# Side-chain changes in a minibinder against a bacterial glycosyltransferase

The target is a bacterial glycosyltransferase, group 2 family protein.

Target sequence: MTISIIIPCFNEEESLPLFYAEMEKIKSQINDHFEYIFVNDGSKDRTLSILRELSQKNNSVRYLSFSRNFGKEAALYAGLKYATGDLVTVMDADLQDPPALLIQMKNMLDENAELDCVGTRRITREGEPLIRSFLRRCFIN

Starting binder sequence: MIDREFDVLFLDENGNPLARRYVRPDRSYPETRGVTIVDLRFGRAKRDGVSVEDIHALLMILMQ

The predicted pose of the binder on its target:
Amino acid sequence: MTISIIIPCFNEEESLPLFYAEMEKIKSQINDHFEYIFVNDGSKDRTLSILRELSQKNNSVRYLSFSRNFGKEAALYAGLKYATGDLVTVMDADLQDPPALLIQMKNMLDENAELDCVGTRRITREGEPLIRSFLRRCFIN
Amino acid sequence: MIDREFDVLFLDENGNPLARRYVRPDRSYPETRGVTIVDLRFGRAKRDGVSVEDIHALLMILMQ
């Protein structure tokens, strides 16, 4: 199977090389093919040039580039439209989510045919760095 | 627009199951409003007539 990984990017020049290196380590532990879909959301730093270099070196790396920032919702939609994989995941380039969790999440999908989606959830505690938690605000049951 | 529920499993950052529930992309979830950030990972694409628009709507309702 092929896993499409959608990565919205806005001014991620420092995180992108680290993200890519970590994902390539995870790829070696999964039997499926990776399709990276980076969406450059109008970055003003070296983000786009880094994506071009990665794509030239690795045929599994694809990217889209917006002329200006349209926001994460639009970037994710474009990445989803571009994706060709059997499975799809969304990851931020900042490594806030441990990429190793993809292995467990894939195993749960493989073990549960009725399951549509696996996601991670964090519980925000009062007094933590709320700005990052706010940007990822989520639902809990 | 879809009239369908998605079976979603939520894990903590260590990979332990927290919850499993059905999610409708066109409805809010009052019990979960304003409490926890979930970084969603979609597992399955292109099945049973599920469109990209359906998947995107699911992501948006779950990510806020």
């Amino acid at each position: 199977m092929t896993i499409s990984i959608i990565i919205p990017c806005f001014n991620e020049e420092e995180s992108l090389p680290l993200f890519y290196a970590e994902m390539e380590k995870i790829k070696s532990q999964i039997n499926d093919h990776f399709e990276y879909i980076f969406v450059n959301d109008g970055s003003k730093d070296r983000t786009l040039s880094i994506l071009r270099e990665l794509s030239q070196k690795n045929n599994s790396v694809r990217y889209l580039s917006f002329s200006r920032n349209f926001g994460k919702e639009a970037a994710l939609y474009a990445g989803l439209k571009y994706a060709t994989g059997d499975l799809v995941t969304v990851m931020d380039a900042d490594l806030q989510d441990p990429p190793a969790l993809l292995i467990q999440m894939k195993n749960m999908l493989d073990e549960n045919a009725e399951l549509d989606c696996v996601g991670t959830r964090r519980i925000t505690r009062e007094g933590e760095p709320l700005i990052r938690s706010f940007l990822r605000r989520c639902f809990i049951n | 627009m879809i009239d369908r529920e998605f079976d979603v499993l939520f894990l903590d950052e260590n990979g332990n199951p927290l919850a499993r529930r059905y999610v409708r992309p066109d409805r809010s979830y009052p019990e979960t409003r304003g409490v926890t950030i979930v970084d969603l990972r979609f597992g399955r694409a292109k099945r049973d007539g599920v469109s990209v628009e359906d998947i995107h709507a699911l992501l948006m309702i779950l990510m806020q």

Every structure here is a computed model of binder and target together, so the binding outcomes are predictions rather than measurements.

## Design 1: G15A

What happens when G15, in a binder loop, gains a methyl group?

Prediction: G15A leaves predicted affinity about the same. Glycine grazes target L101, Q104 and M108, while alanine rests against Q104. The binder shifts and its F42 meets target L102, but these contacts bring no clear benefit, and the starting design is kept.

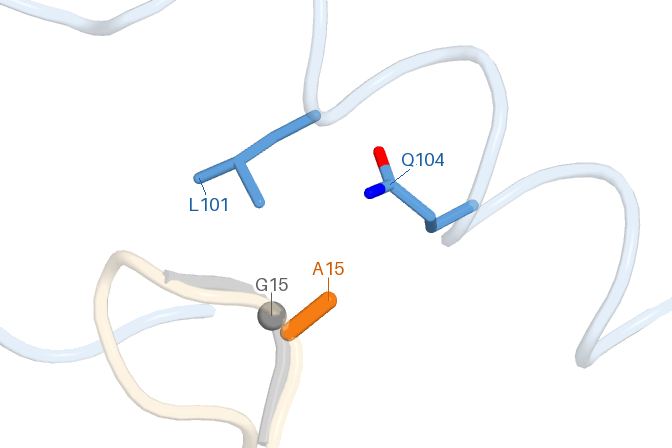
G15A beside target L101 and Q104, with the old side chain in gray, the new one in orange and target residues in blue. Dashes in these pictures mark polar contacts in a single prediction; a bond that most other predictions lack is treated as absent in the text.

## Design 2: T32E

Does a negative charge at binder loop position 32 make a difference?

Prediction: T32E has little effect on modelled binding. Neither threonine nor glutamate keeps a lasting contact with the target, so the charge seems to have no partner. The binder moves, bringing its V52 against target Y77, but the change is not adopted.

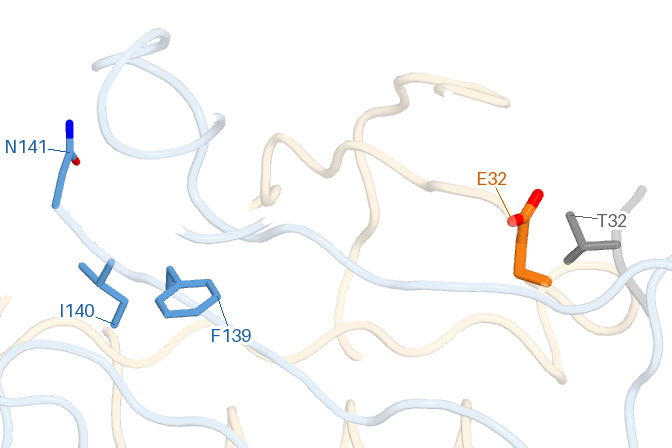
T32E, shown with target F139, I140 and N141.

## Design 3: M60H

How does histidine compare with M60 in the binder's second helix?

Prediction: M60H is predicted to diminish binding. Methionine lies against target E73, whereas the histidine design cannot be placed reliably on the target. A rigid, polar ring may fit here less well than a flexible, nonpolar chain. The starting design remains the best so far.

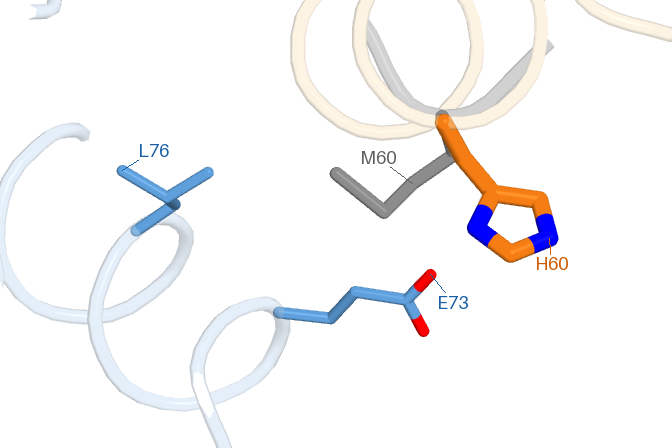
M60H, shown with target E73 and L76.

## Design 4: I37R

What follows when arginine replaces I37 in the binder's third strand?

Prediction: With I37R, predicted affinity rises sharply, making this the best design so far. I37 contributes only backbone hydrogen bonding, with target R122. R37 pairs with the backbone of target T120 instead, lies against M91, D97 and M105, and hydrogen-bonds to the backbone of D97 and P98.

Arginine probably suits this site because its long stem can cover the methionines while its tip donates hydrogen bonds to backbone oxygens. As the strand slides along the target, binder G34 takes over the pairing with target R122, and binder R33 and V35 engage target R121. Binder F10 loses target R121, and binder R47 loses its salt bridge to target D116. I37R is carried forward.

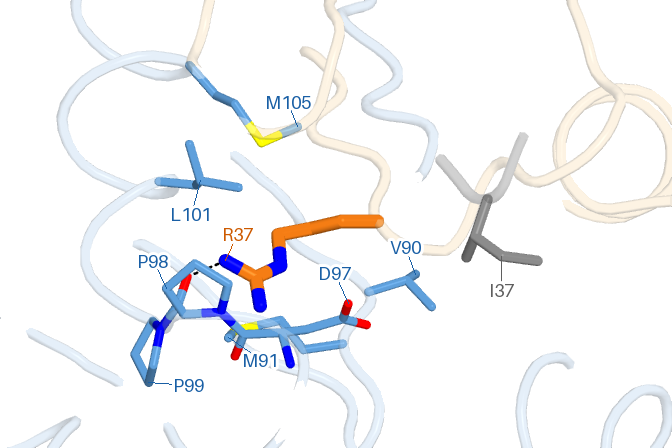
I37R among target M91, D97, P98 and M105, with the old binder superimposed on the new placement.

## Design 5: F42M

What if F42, in the binder's first helix, trades its ring for methionine?

Prediction: F42M is expected to diminish binding greatly. Phenylalanine sits against target L80, A83 and V88, with its backbone bonded to D86. Methionine ends up elsewhere, among target residues including L87, L102, M105 and L109, and the binder's R33 and G34 lose their hydrogen bonds to target R121 and R122. The ring may help hold the whole arrangement in place, a role that new nonpolar contacts do not replace. F42 stays.

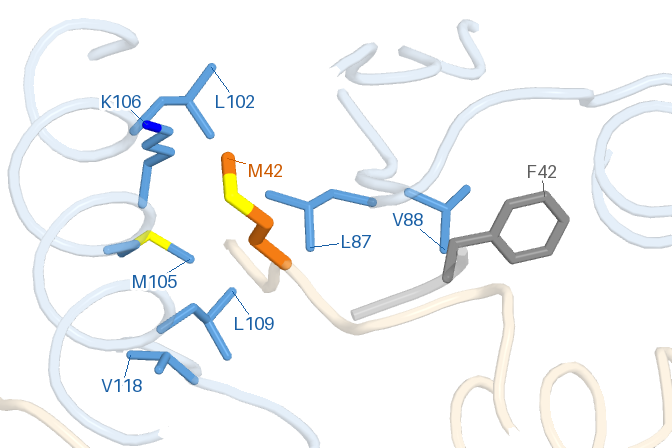
F42M with target L87, V88, L102, M105 and L109, the old binder overlaid on the new placement.

## Design 6: D7S

How does a small, neutral serine fare in place of D7 in the binder's first strand?

Prediction: Predicted affinity falls steeply with D7S, so aspartate is retained. Both residues touch target L115 and make the same backbone hydrogen bonds to D116 and C117. Elsewhere, binder R20 gains a salt bridge to target E114, while binder G34 loses its pairing with target R122. The contacts at position 7 do not explain the drop.

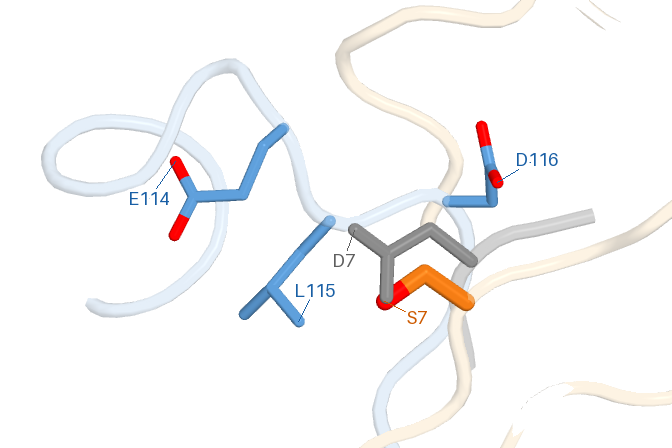
D7S beside target E114, L115 and D116.

## Design 7: R20A

What comes of trimming R20, in the binder's second strand, to alanine?

Prediction: R20A is predicted to diminish binding severely and is set aside. In the best design so far, arginine leans on target L115. The alanine design yields no dependable arrangement of the complex, so loss of that contact is only a possible cause.

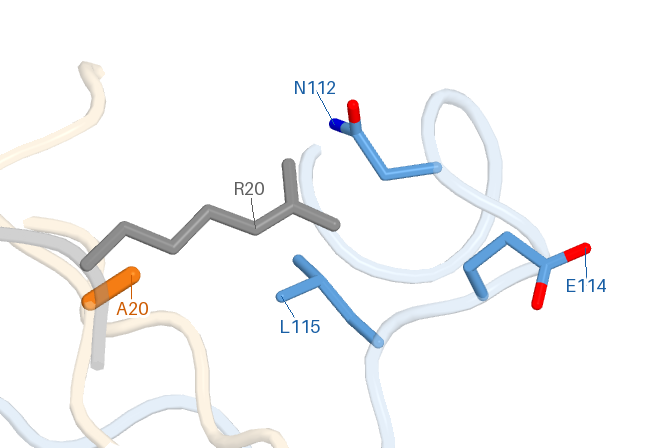
R20A near target N112, E114 and L115, with the variant superimposed on the earlier design's placement.

## Design 8: R20T

And if binder position 20 holds threonine, a polar residue common in strands?

Prediction: R20T also brings a large fall in predicted affinity. The binder's location becomes uncertain, leaving no new contacts to compare with arginine's contact at target L115. Polarity and a preference for strands do not appear to be enough, and R20 stays.

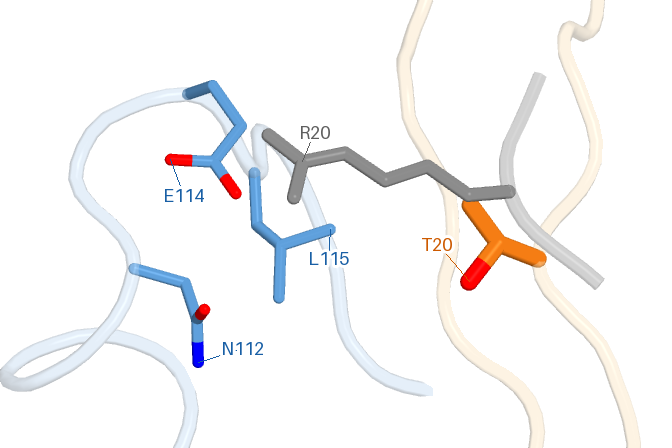
R20T near target N112, E114 and L115.

## Design 9: L62I

Does it matter whether position 62 in the binder's second helix is leucine or its isomer, isoleucine?

Prediction: L62I greatly diminishes modelled binding and is not kept. Leucine only brushes target C117, and isoleucine has no stable target contact. Yet the binder shifts: its R37 gains backbone pairing with target R122, while its E13, R33 and G34 lose contacts at target R121 and R122. Isoleucine branches close to the backbone and is less suited to helices, so it may disturb the binder's own packing.

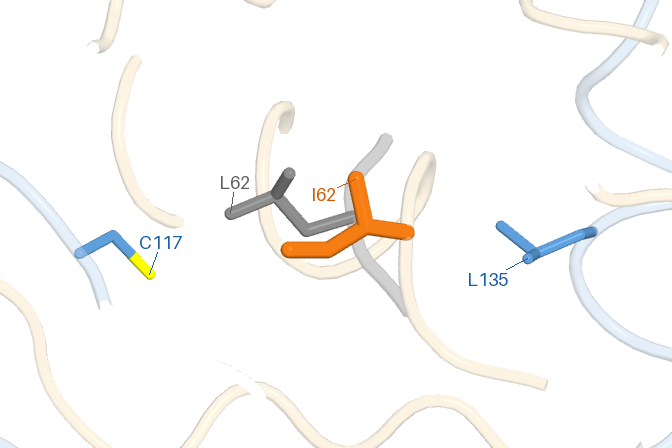
L62I, shown with target C117 and L135.

## Design 10: R33K

What happens when binder loop residue R33 becomes lysine, keeping its positive charge?

Prediction: With R33K, predicted affinity falls a long way. R33 uses its backbone to hydrogen-bond with target R121, whereas K33 makes no persistent contact. In the shifted complex, binder G34 and T36 lose backbone pairing with the target, and binder R37 leaves target M91. Arginine may support the loop's shape in a way that charge alone cannot. It is retained.

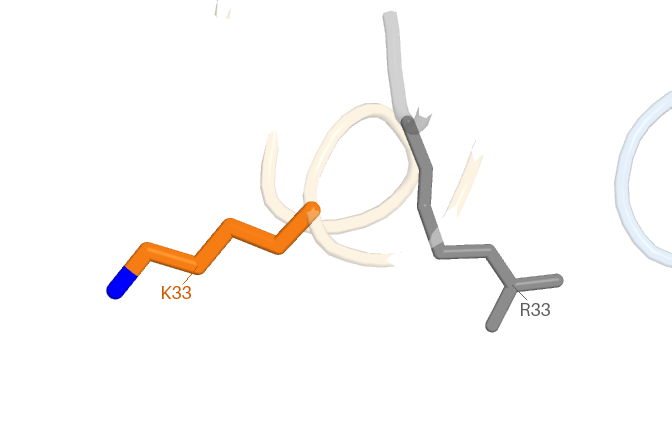
R33K with the old binder overlaid on the new placement and no target residue near enough to draw.

## Design 11: R20V

How does valine, nonpolar and branched, do at binder position 20?

Prediction: R20V is expected to diminish binding strongly, so arginine remains. As with alanine and threonine, no trustworthy placement emerges. All of these are short and uncharged, which suggests that arginine's reach toward target L115, its charge, or both are important.

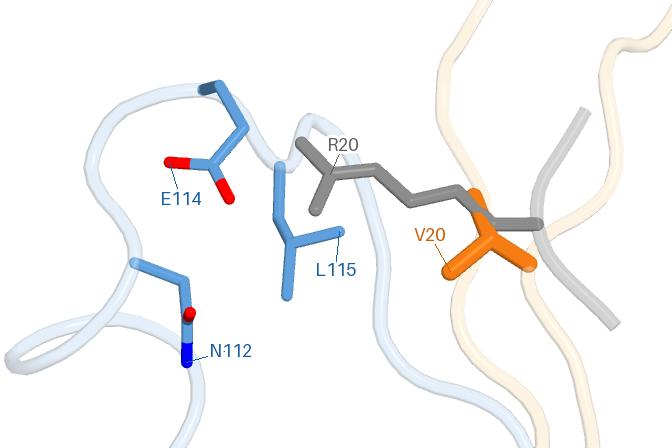
R20V near target N112, E114 and L115.

## Design 12: D7E

What if binder D7 keeps its charge but grows by one carbon?

Prediction: D7E makes predicted affinity fall sharply and is dropped. Glutamate preserves the backbone bonds to target D116 and C117 but comes up against E114, another negative residue. The binder moves, and its R20, R33 and G34 lose target contacts. Repulsion may contribute, though it cannot account for the serine result. Together, the changes suggest that both aspartate's short length and its charge matter.

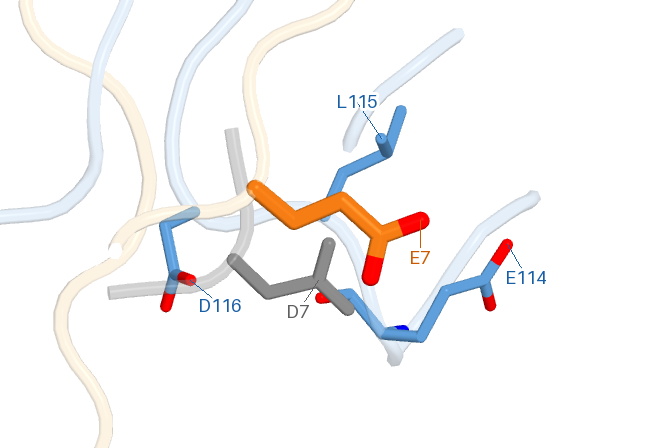
D7E beside target E114, L115 and D116.

## Design 13: D39L

What is the effect of replacing charged D39 with leucine in the binder's third strand?

Prediction: D39L is predicted to boost binding, and it joins I37R in the best design so far. Aspartate hydrogen-bonds to target T89 and touches M105. Leucine keeps the backbone pairing with target V118 and nestles among L87, L102, M105, K106 and L109. This largely nonpolar patch probably accepts a hydrocarbon side chain more readily than a charge.

Binder R37 also gains a salt bridge to target D97, although some contacts disappear, including those of binder L40 with target V88 and binder L59 with target V90.

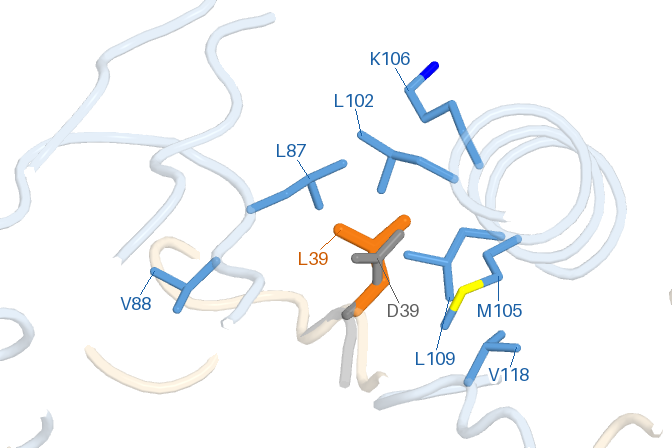
D39L among target L87, L102, M105, K106 and L109.

## Design 14: F6Y

Does adding a hydroxyl to F6, in the binder's first strand, alter anything?

Prediction: Modelled binding is essentially unchanged by F6Y. Either ring rests on target D116, and the hydroxyl finds no hydrogen bond to the target. Binder L11 picks up a contact with target T120 without clear benefit, so F6 stays.

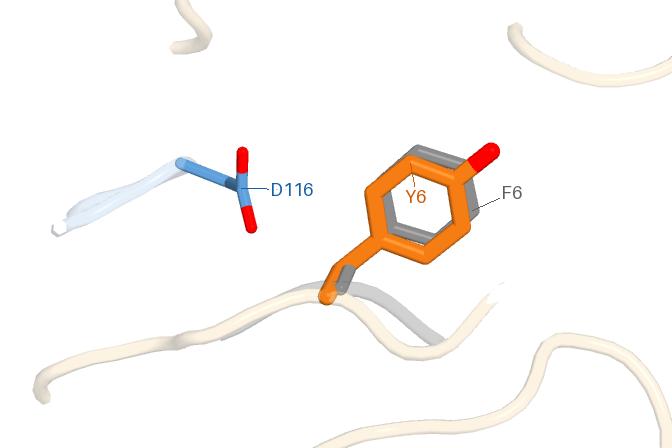
F6Y next to target D116.

## Design 15: R37Y

How does tyrosine compare with arginine at binder position 37?

Prediction: R37Y holds predicted affinity roughly level. Tyrosine gives up the salt bridge to target D97 but still touches M91 and M105, hydrogen-bonds to the D97 backbone and pairs with T120. It also lies against target P98, P99 and L101, which may offset the lost charge. A large side chain with a polar tip seems to be the shared requirement. R37 is kept.

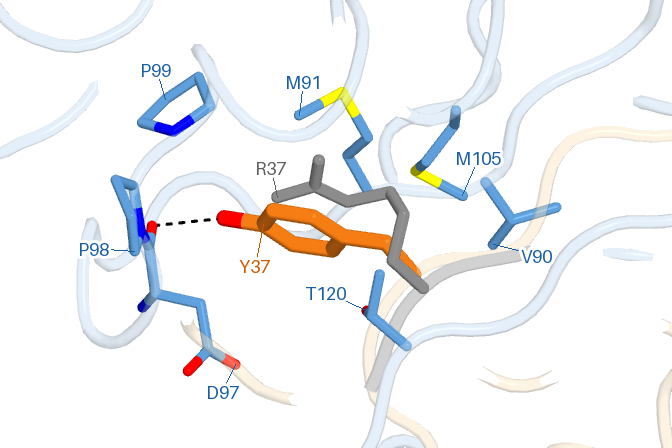
R37Y among target M91, D97, P98, P99, M105 and T120.

## Design 16: E5A

What results from replacing E5, in a binder loop, with alanine?

Prediction: E5A makes no appreciable difference to predicted affinity and is not carried forward. Both residues merely skim target D116, suggesting that this side chain adds little to the interface. Binder L11 loses its contact with target M108 at no evident cost.

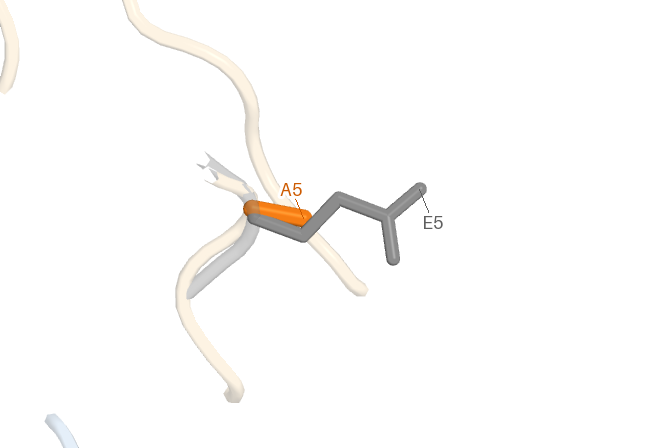
E5A, with no target residue close enough to be shown.

## The final design

The best design overall carries I37R and D39L. It is predicted to bind far better than the starting design, and its interface is modelled with confidence.

Final binder sequence: MIDREFDVLFLDENGNPLARRYVRPDRSYPETRGVTRVLLRFGRAKRDGVSVEDIHALLMILMQ

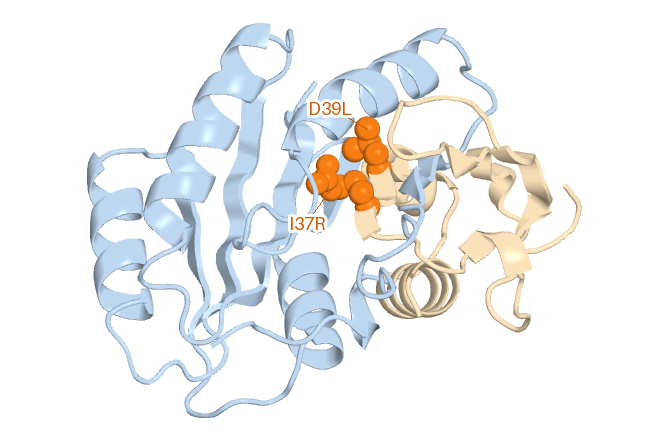
The whole final complex, with the target in pale blue, the binder in pale orange and the side chains that differ from the start as orange spheres.

## What does this target want from a binder?

The predictions favor backbone pairing along target D116 to R122, supplied by binder positions 7, 9 and 11 and by the third strand. On that strand, they favor a large side chain with a hydrogen-bonding tip at position 37, arginine or tyrosine, reaching target M91, D97 and M105. At position 39 they prefer leucine to aspartate, facing the nonpolar patch around target L102 and L109. The binder's aromatic F42 covers target L80 and V88, while its second helix, including M60, lies along target E73 to K81.

The models also favor keeping binder D7, R20, R33 and L62, even though their side chains make modest target contact at most. They argue against short, neutral residues at 20, serine at 7, methionine at 42 and histidine at 60, and even against the conservative changes D7E, R33K and L62I. Binder positions 5, 6, 15 and 32 tolerate the changes tried, with no predicted gain.